An aspartate in an Asp-Thr-Gly motif, the signature of aspartic proteases, marks this site on a peptidase A2 domain-containing protein from Acidobacteriota. The site also includes a phenylalanine, several loop arginines and an exposed strand edge.

Target sequence: MAHTFSFRIKHDYDTTKTGITIPVELTDGSNVVQIDAKLDTGASFCIFERAYGEMLGLNVEGGAQALVSTANSTFQAFGHWLTMTALGFQFDVMVYFAADENIRRSVLGRRGFIDQLRLCLIEHDGELYVSKYDDE

The starting design, an 88-residue minibinder: QNYPEVTYYLEYEDADGNVYEMEATIDADGDILVPFLNGSVSPDMDLYLDDDTLVVEIDGETFEFPLDVEEAEITVDGQTLKVRKLPN

Structure prediction before any mutation:
Amino acid sequence: MAHTFSFRIKHDYDTTKTGITIPVELTDGSNVVQIDAKLDTGASFCIFERAYGEMLGLNVEGGAQALVSTANSTFQAFGHWLTMTALGFQFDVMVYFAADENIRRSVLGRRGFIDQLRLCLIEHDGELYVSKYDDE
Amino acid sequence: QNYPEVTYYLEYEDADGNVYEMEATIDADGDILVPFLNGSVSPDMDLYLDDDTLVVEIDGETFEFPLDVEEAEITVDGQTLKVRKLPN
């Protein structure tokens, strides 16, 4: 039996670059920042570089404290509830900002982003199809 | 190496009796996010994977658990670390 899925949005991406880049907008209700973030199905959370939290005017360290450990480094991060807009969809999501300004990592992970969506990836054509998880 | 996503609850009691509660989520790339649940002050700690071992270094002590651990408790020099795997 074949399975058929419908998707609302097609996002074209450059297959010659490392990672699948998605333009996102973060807002705290007053300020807005635009970010080119990488889709990362292996990441559990959305993590962004400190500078974006500062551009929003956040007290970065005023968020929920967390430690992030990677193969290359261990660093502090701080969680903030923000509104994210990506590919025409809007999410209220906990996102983390790295405390160390030298961390250059902006990724869209499973909790609060991917788990809100249905995704179809056709890497051969550089196509990502997207709908909200409960959309037709 | 590809890891299944898993979350652990961690409870650390230092030699002075202070208690720290944390969660540790290991993602498929082996990266770990550790939110602190009961305070704004973190202990001096590091968490990482060494193959199939979860290694926790806190306040100069090292605690090791197999990655498939369901529940464990280790005490070293008056410092206790409890680990419990959370349901997905």
């Amino acid at each position: 039996m074949a399975h058929t899925f419908s998707f609302r949005i097609k996002h074209d991406y450059d297959t010659t670059k490392t990672g699948i880049t998605i333009p996102v907008e973060l807002t705290d209700g007053s300020n807005v920042v635009q970010i080119d973030a990488k889709l990362d199905t292996g990441a559990s959370f959305c993590i962004f570089e400190r500078a974006y939290g500062e551009m929003l005017g956040l007290n970065v360290e005023g968020g929920a404290q967390a430690l992030v450990s990677t193969a290359n480094s261990t660093f502090q991060a701080f969680g903030h509830w923000l509104t994210m807009t990506a590919l025409g969809f809007q999410f209220d999501v906990m996102v983390y900002f790295a405390a160390d300004e030298n961390i250059r990592r902006s990724v869209l992970g499973r909790r609060g982003f991917i788990d809100q969506l249905r995704l179809c990836l056709i890497e051969h054509d550089g196509e990502l199809y997207v709908s909200k998880y409960d959309d037709e | 190496q590809n890891y299944p996503e898993v979350t652990y609850y961690l409870e650390y009691e230092d030699a002075d009796g202070n208690v720290y509660e944390m969660e540790a989520t290991i993602d498929a790339d082996g990266d770990i996010l550790v939110p602190f649940l009961n305070g704004s002050v973190s202990p001096d700690m590091d968490l990482y994977l060494d193959d199939d071992t979860l290694v926790v270094e806190i306040d100069g002590e090292t605690f090791e658990f197999p990655l498939d651990v369901e529940e464990a408790e280790i005490t070293v020099d008056g410092q206790t670390l409890k680990v419990r795997k959370l349901p997905n």

Every structure and every verdict on binding here comes from computation, not experiment.

The binder's third strand pairs with the target's edge, the backbones of Ile32, Val34 and Phe36 hydrogen-bonding to those of target Ser69, Leu67 and Gln65. Binder Leu33 rests against target Phe45, Ala66, Val68 and Tyr96, while binder Glu5 and Asp31 form salt bridges with target Arg110 and Arg105, respectively. All swaps are in the binder, and each mutant is made from and compared with the current lead, initially the starting design.

Tyr3Phe/Leu33Glu/Asp46Glu is a far poorer predicted binder, with no reliable placement on the target. Binder Tyr3 has no steady contact to lose, whereas Asp46 hydrogen-bonds to target Thr74. The likeliest culprit, though not isolated, is Leu33Glu, which puts a carboxylate against a hydrophobic patch.

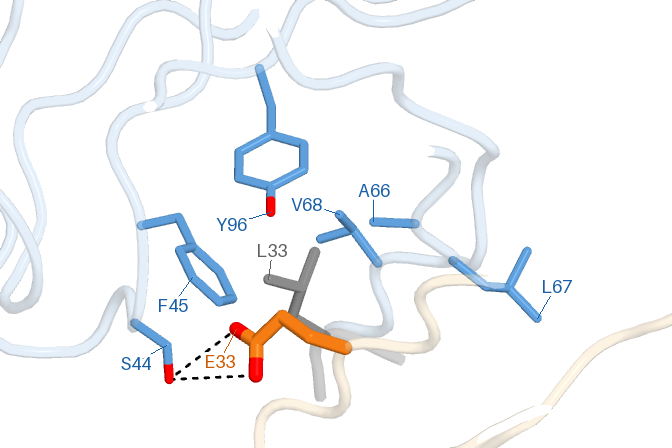
Leu33Glu beside target Phe45, Ala66, Val68 and Tyr96, with the old side chain gray, the new one orange and target residues blue. Here and below, any dashes link polar atoms that lie close in one sampled model; the discussion ignores those that don't recur across predictions.

Ala28Glu leaves predicted binding about level. This loop alanine only grazes target Gly42, while glutamate makes a backbone hydrogen bond to it and a salt bridge with target Arg110. Binder Glu5 also picks up target Arg111. The extra contacts bring no clear benefit, perhaps because exposed charges are already well served by water, and the swap is set aside.

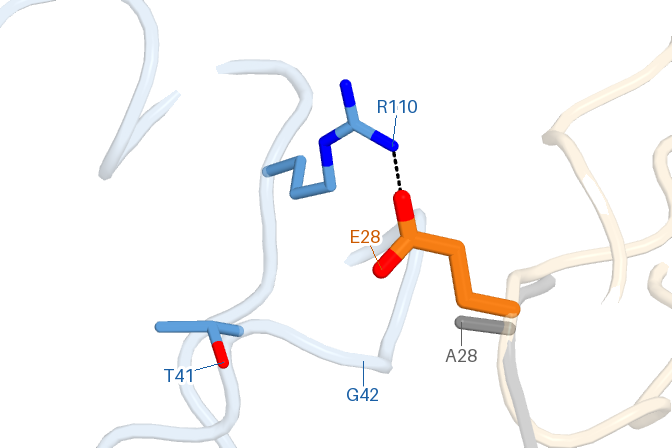
Ala28Glu with target Thr41, Gly42 and Arg110.

Met45Tyr is expected to hurt. The methionine, on the binder's fourth strand, just brushes target Leu67, yet with tyrosine the complex becomes uncertain. A rigid ring may fit less easily than a flexible chain, though so slight a contact explains little.

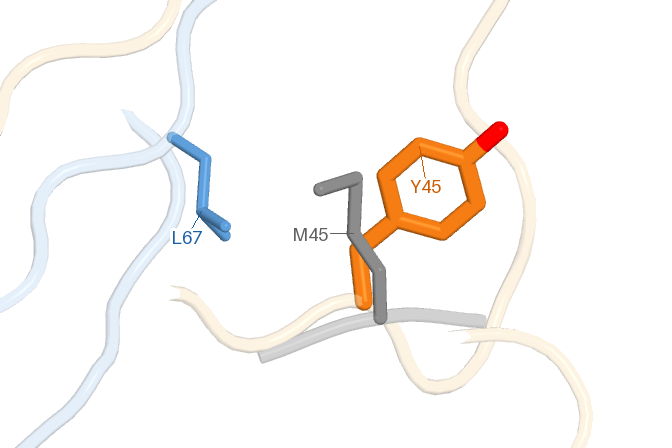
Met45Tyr next to target Leu67.

Val41Pro gives a better predicted binder and becomes the current lead. The loop valine scarcely reaches target Gln65, and proline has no steady contact. Binder Asp27 gains packing against target Ser44, but other contacts lapse, including the hydrogen bond from binder Ser42 to target Gln65. Contacts do not explain the gain; proline may stiffen the loop in a useful shape.

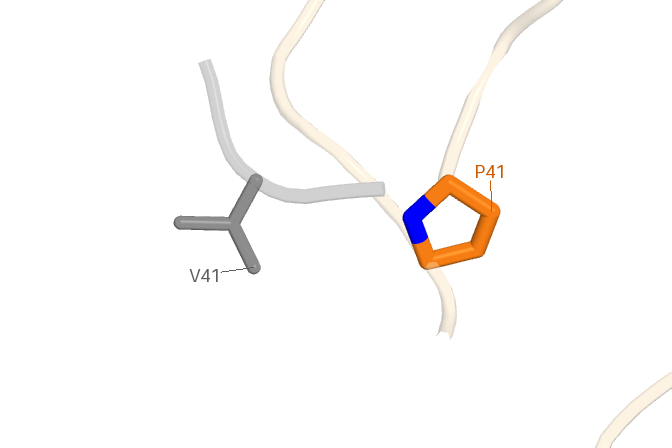
Val41Pro, with the old binder laid onto the new pose and no target residue near enough to draw.

By the model, Asp29Ala/Phe36Leu/Ser40Gly is much less likely to bind, and it finds no dependable pose. Removing binder Asp29 should ease repulsion from target Asp40. However, the mutant also gives up the Phe36 ring, which lies against target Gln65 and Leu67, and glycine may loosen the loop where serine skims target Gln65. These effects cannot be separated here.

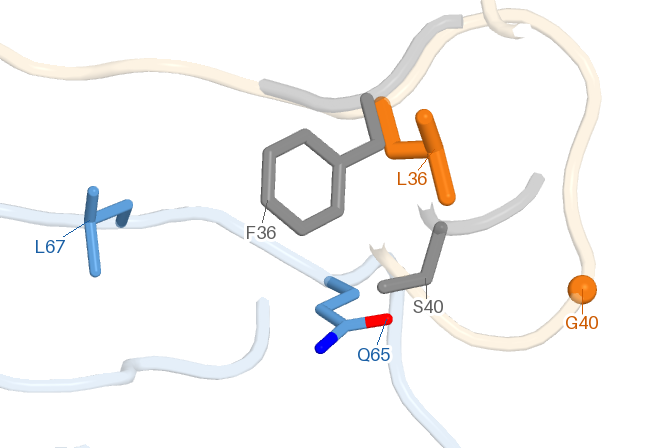
Phe36Leu and Ser40Gly with target Gln65 and Leu67.

Ile32Thr/Leu33Pro is far inferior by the score, and its docking is unresolved. Both swaps sit in the pairing strand, where Ile32 bonds to the backbone of target Ser69 and Leu33 covers target Phe45, Ala66 and Tyr96. Proline lacks an amide hydrogen and suits strands badly, so it plausibly disturbs both pairing and packing.

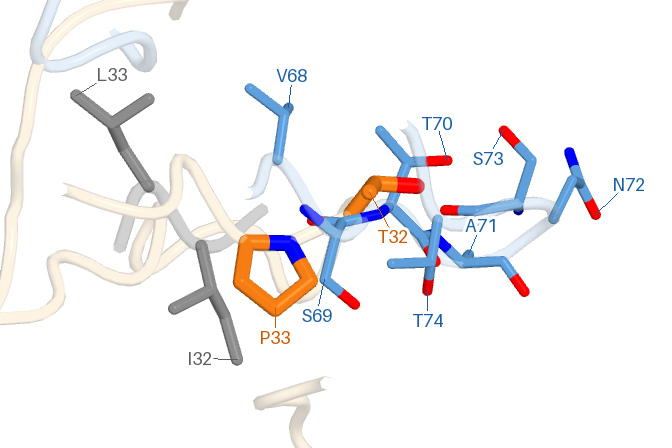
Leu33Pro and Ile32Thr, laid onto the earlier design's pose, near target Val68, Ser69 and Thr70.

Ile32Glu/Val34Phe/Pro35Ala is expected to hurt badly. In the current lead, Ile32 and Val34 pair with target Ser69 and Leu67, the valine also leaning on that leucine, while Pro35 makes only glancing contact. The mutant cannot be placed with confidence. Losing two beta-branched residues, which favor extended backbone, may unsettle the strand.

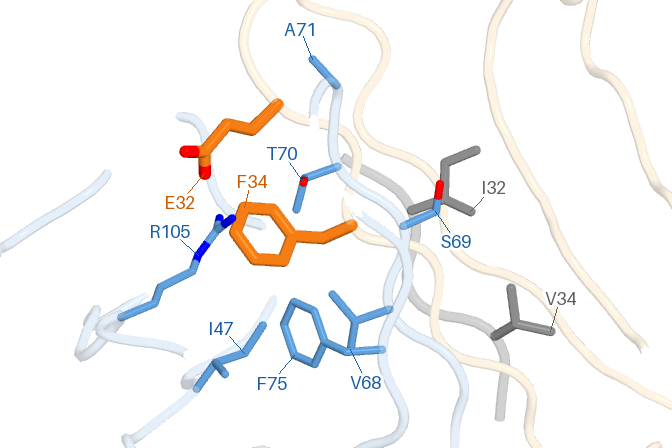
Val34Phe and Ile32Glu, laid onto the earlier design's pose, near target Val68, Ser69, Phe75 and Arg105.

Glu5Lys/Asp31Tyr/Val34Leu makes a much poorer predicted binder, without a well-defined complex. It removes the acids that pair with target Arg110 and Arg105, reverses the charge of one, and reshapes the side chain on target Leu67. Lost charge complementarity is a reasonable reading, though no single swap can be blamed.

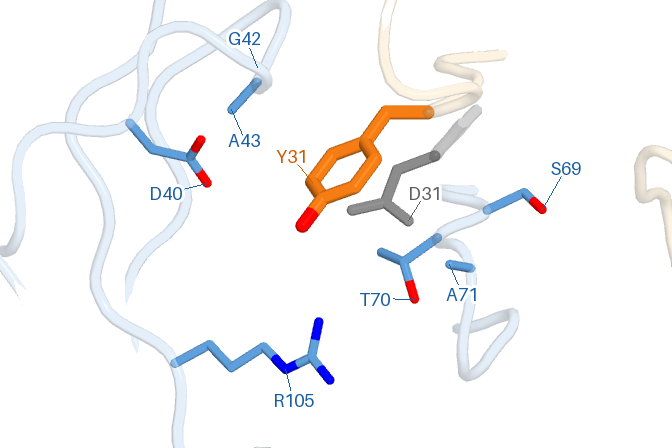
Asp31Tyr among target Asp40, Ser69, Thr70 and Arg105.

With Ala28Ser/Ile32Asn/Phe36Tyr, the model finds binding far less likely and settles on no clear arrangement. In the current lead, these three positions make backbone hydrogen bonds to target Gly42, Ser69 and Gln65. The new residues could in principle keep them, so asparagine's weak strand preference or the added hydroxyls may be responsible.

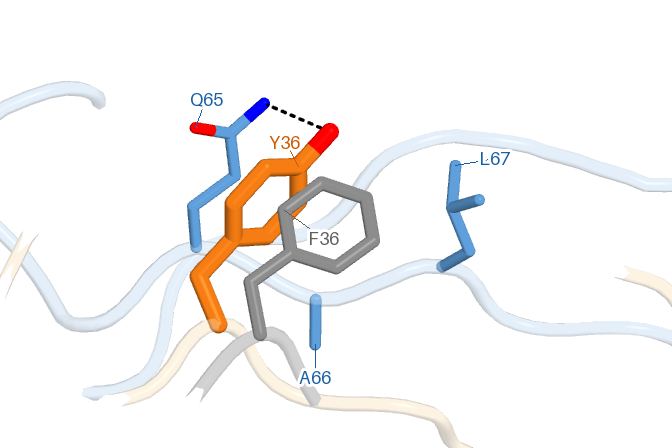
Phe36Tyr beside target Gln65, Ala66 and Leu67.

Leu33Val/Met45Ala/Asp46Glu is inferior by the score, although it still docks. Binder Val33 touches target Phe45 and Val68 but misses Ala66 and Tyr96, which leucine reaches. Binder Glu46 loses the aspartate's hydrogen bond to target Thr74, and Ala45 stays as marginal as the methionine. Either thinner hydrophobic coverage or the missing bond could account for the drop.

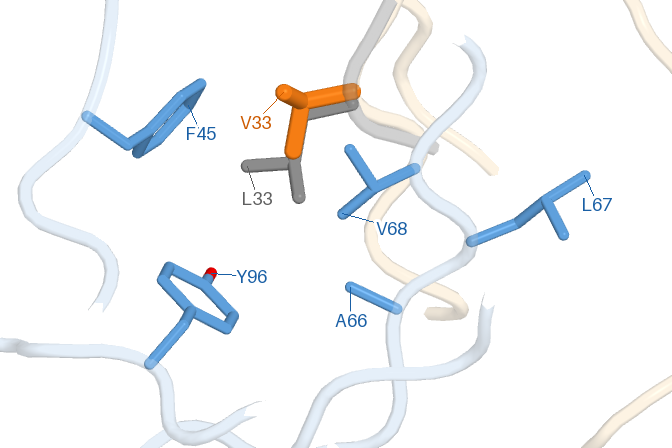
Leu33Val with target Phe45, Ala66, Val68 and Tyr96.

The score is essentially unmoved by Asp29Glu/Leu47Ile, and neither swap is kept. Binder Glu29 still lies against target Gly42 and near the like charge of target Asp40. Binder position 47 bonds to target Ser69 through its backbone, which isoleucine does as readily as leucine.

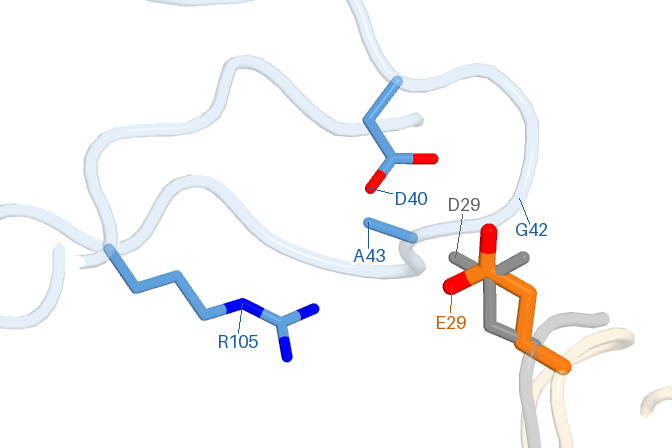
Asp29Glu near target Asp40, Gly42 and Arg105.

Glu5Arg/Ser40Gly yields a far poorer predicted binder that lacks a trustworthy pose. Glu5, on the binder's first strand, hydrogen-bonds to target Ser44 and pairs with target Arg110, so an arginine there probably meets repulsion. That fits the lysine mutant, but Ser40Gly has also appeared in a large loss and may contribute.

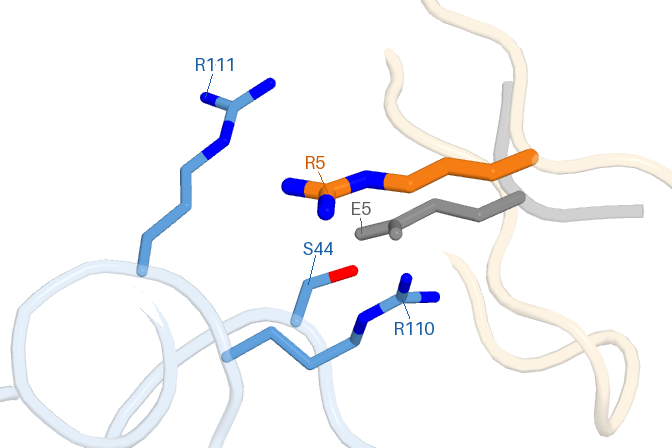
Glu5Arg with target Ser44, Arg110 and Arg111.

Phe36Leu alone is expected to hurt, and it leaves the binder's position in doubt. Leucine could offer the same backbone bond to target Gln65, so the loss suggests that the broad ring covers target Gln65 and Leu67 better. The drop is smaller than with Asp29Ala/Phe36Leu/Ser40Gly, implying that one or both of those companion swaps add harm.

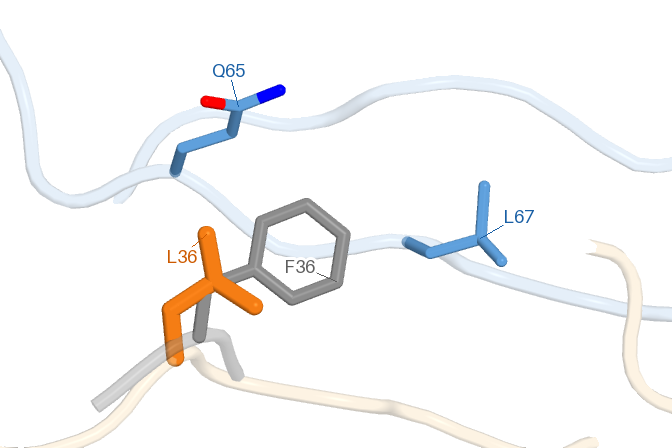
Phe36Leu beside target Gln65 and Leu67.

Asp31Asn/Ser40Asn is less likely to bind, by the model. Binder Asn31 stays against target Thr70 but forfeits the salt bridge with target Arg105, while binder position 40 remains on the fringe of target Gln65. Since asparagine is nearly the same shape as aspartate, the missing charge is the probable cause.

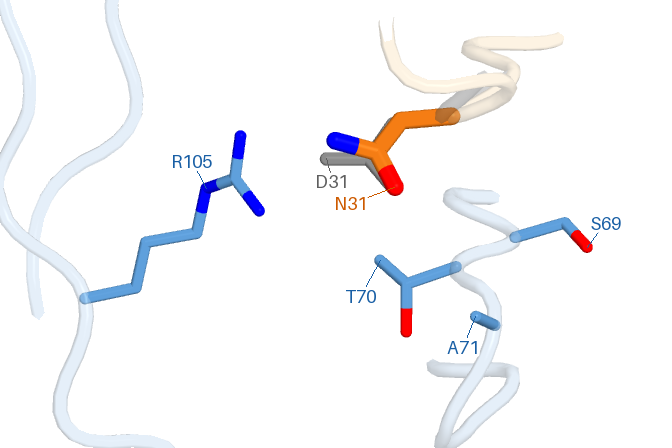
Asp31Asn with target Ser69, Thr70 and Arg105.

By the score, Asp31Glu/Leu47His is greatly inferior, and no convincing complex emerges. Glutamate keeps the charge but may be too long to sit between target Thr70 and Arg105. Histidine meanwhile puts a polar ring on the residue whose backbone bonds to target Ser69. Either could be at fault.

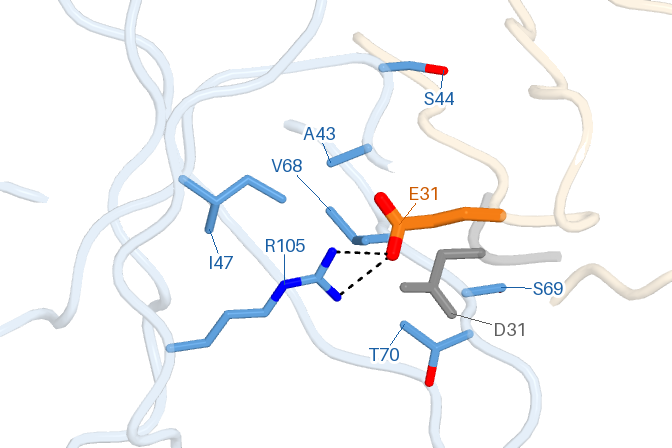
Asp31Glu among target Ala43, Val68, Thr70 and Arg105.

Asp27Thr/Ala28Glu is expected neither to help nor to hurt, so the current lead stands. On the binder's second strand, Asp27 packs against target Ala43 and Ser44; threonine instead hydrogen-bonds to that serine and reaches target Phe45. Binder Glu28 finds no steady partner, Glu5 loses its bond to target Ser44, and Asp29 leaves both target Gly42 and the repulsive Asp40. Gains and losses seem to cancel.

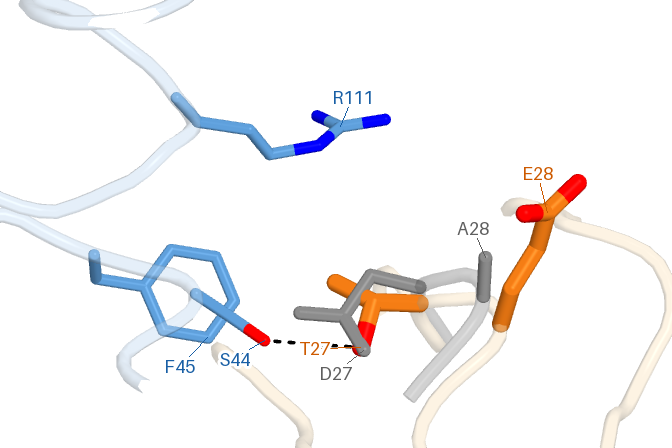
Asp27Thr and Ala28Glu near target Ser44, Phe45 and Arg111, with the old binder laid onto the new pose.

Ala28Glu/Pro35Val/Leu47Phe is more likely to bind, by the model, and all three swaps pass into the current lead. Binder Val35 packs against target Tyr96, which proline only brushes, and Phe47 adds contact with target Leu67 while keeping its backbone bond to Ser69. Binder Glu28 trades contact with target Gly42 for a salt bridge with Arg110. Binder Pro41 now meets target Gln65 and Leu67, although Val34 loses its packing on that leucine and Asp46 lets go of target Thr74. As Ala28Glu was neutral earlier, the new hydrophobic contacts are the likelier source of the gain, but neither is isolated.

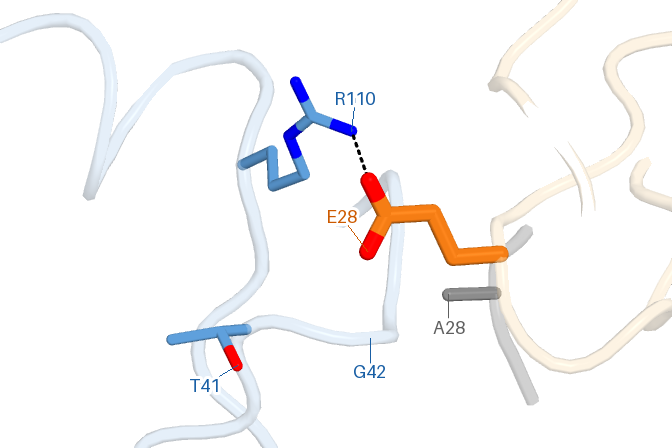
Ala28Glu beside target Thr41, Gly42 and Arg110.

Glu61Val/Lys82Pro is superior by the score and is kept. These positions, on the binder's sixth and eighth strands, have no steady target contact before or after. Binder Asp27 gains a hydrogen bond to the backbone of target Ser44, which might reflect a small shift in the fold, but the contacts offer no direct explanation.

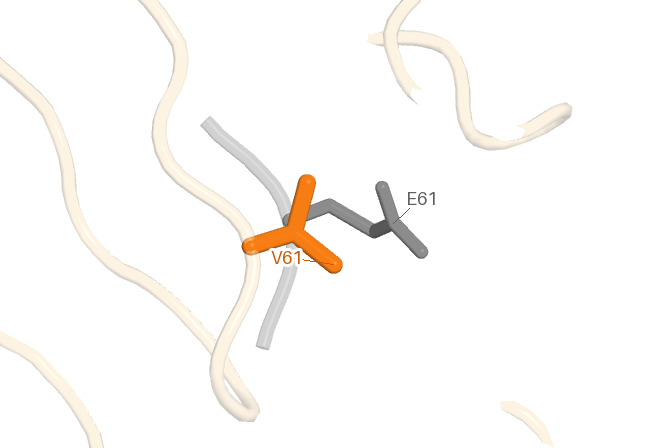
Glu61Val, with no target residue close enough to draw.

That mutant is the best design overall. It carries Ala28Glu/Pro35Val/Val41Pro/Leu47Phe/Glu61Val/Lys82Pro, has a confidently modelled interface, and is a far better predicted binder than the start.

Final sequence: QNYPEVTYYLEYEDADGNVYEMEATIDEDGDILVVFLNGSPSPDMDFYLDDDTLVVEIDGVTFEFPLDVEEAEITVDGQTLPVRKLPN

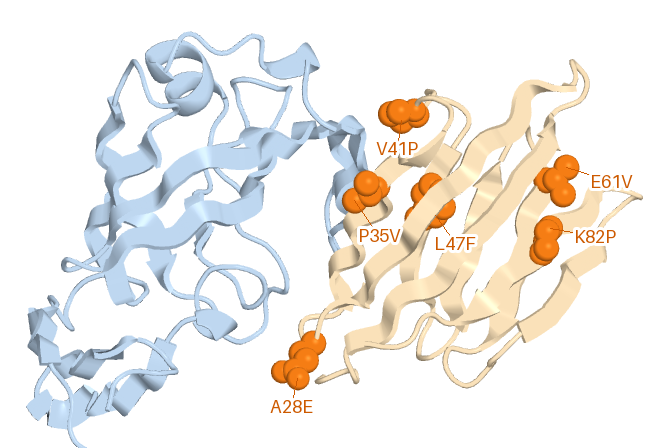
The whole final complex, target pale blue and binder pale orange, with side chains that differ from the start as orange spheres.

The predictions favor a binder that pairs a strand with target Gln65, Leu67 and Ser69 and covers the neighboring surface with hydrophobic side chains. Binder Ile32, Val34 and Phe36 supply the backbone bonds, and Leu33 spans target Phe45, Ala66 and Tyr96. A single swap supports phenylalanine over leucine at binder position 36, and another supports proline in the loop at 41. Binder Val35 on target Tyr96 and binder Phe47 on target Leu67 are favored as part of a group, as is the binder's noncontacting pair, Val61 and Pro82.

Toward the target's arginine-bearing loops, the predictions favor acids. Binder Glu5 engages target Ser44 and an arginine, Arg111 in the final complex, while Glu28 pairs with target Arg110 but shows no benefit alone. Aspartate fares best among the residues tried at binder position 31, although its salt bridge with target Arg105 is absent from the final model.

By the same predictions, tyrosine at binder position 45 is best avoided. So, on the weaker evidence of combined swaps, are a positive charge at 5, a polar residue at 32, a charge, proline or shorter side chain at 33, and glycine at 40.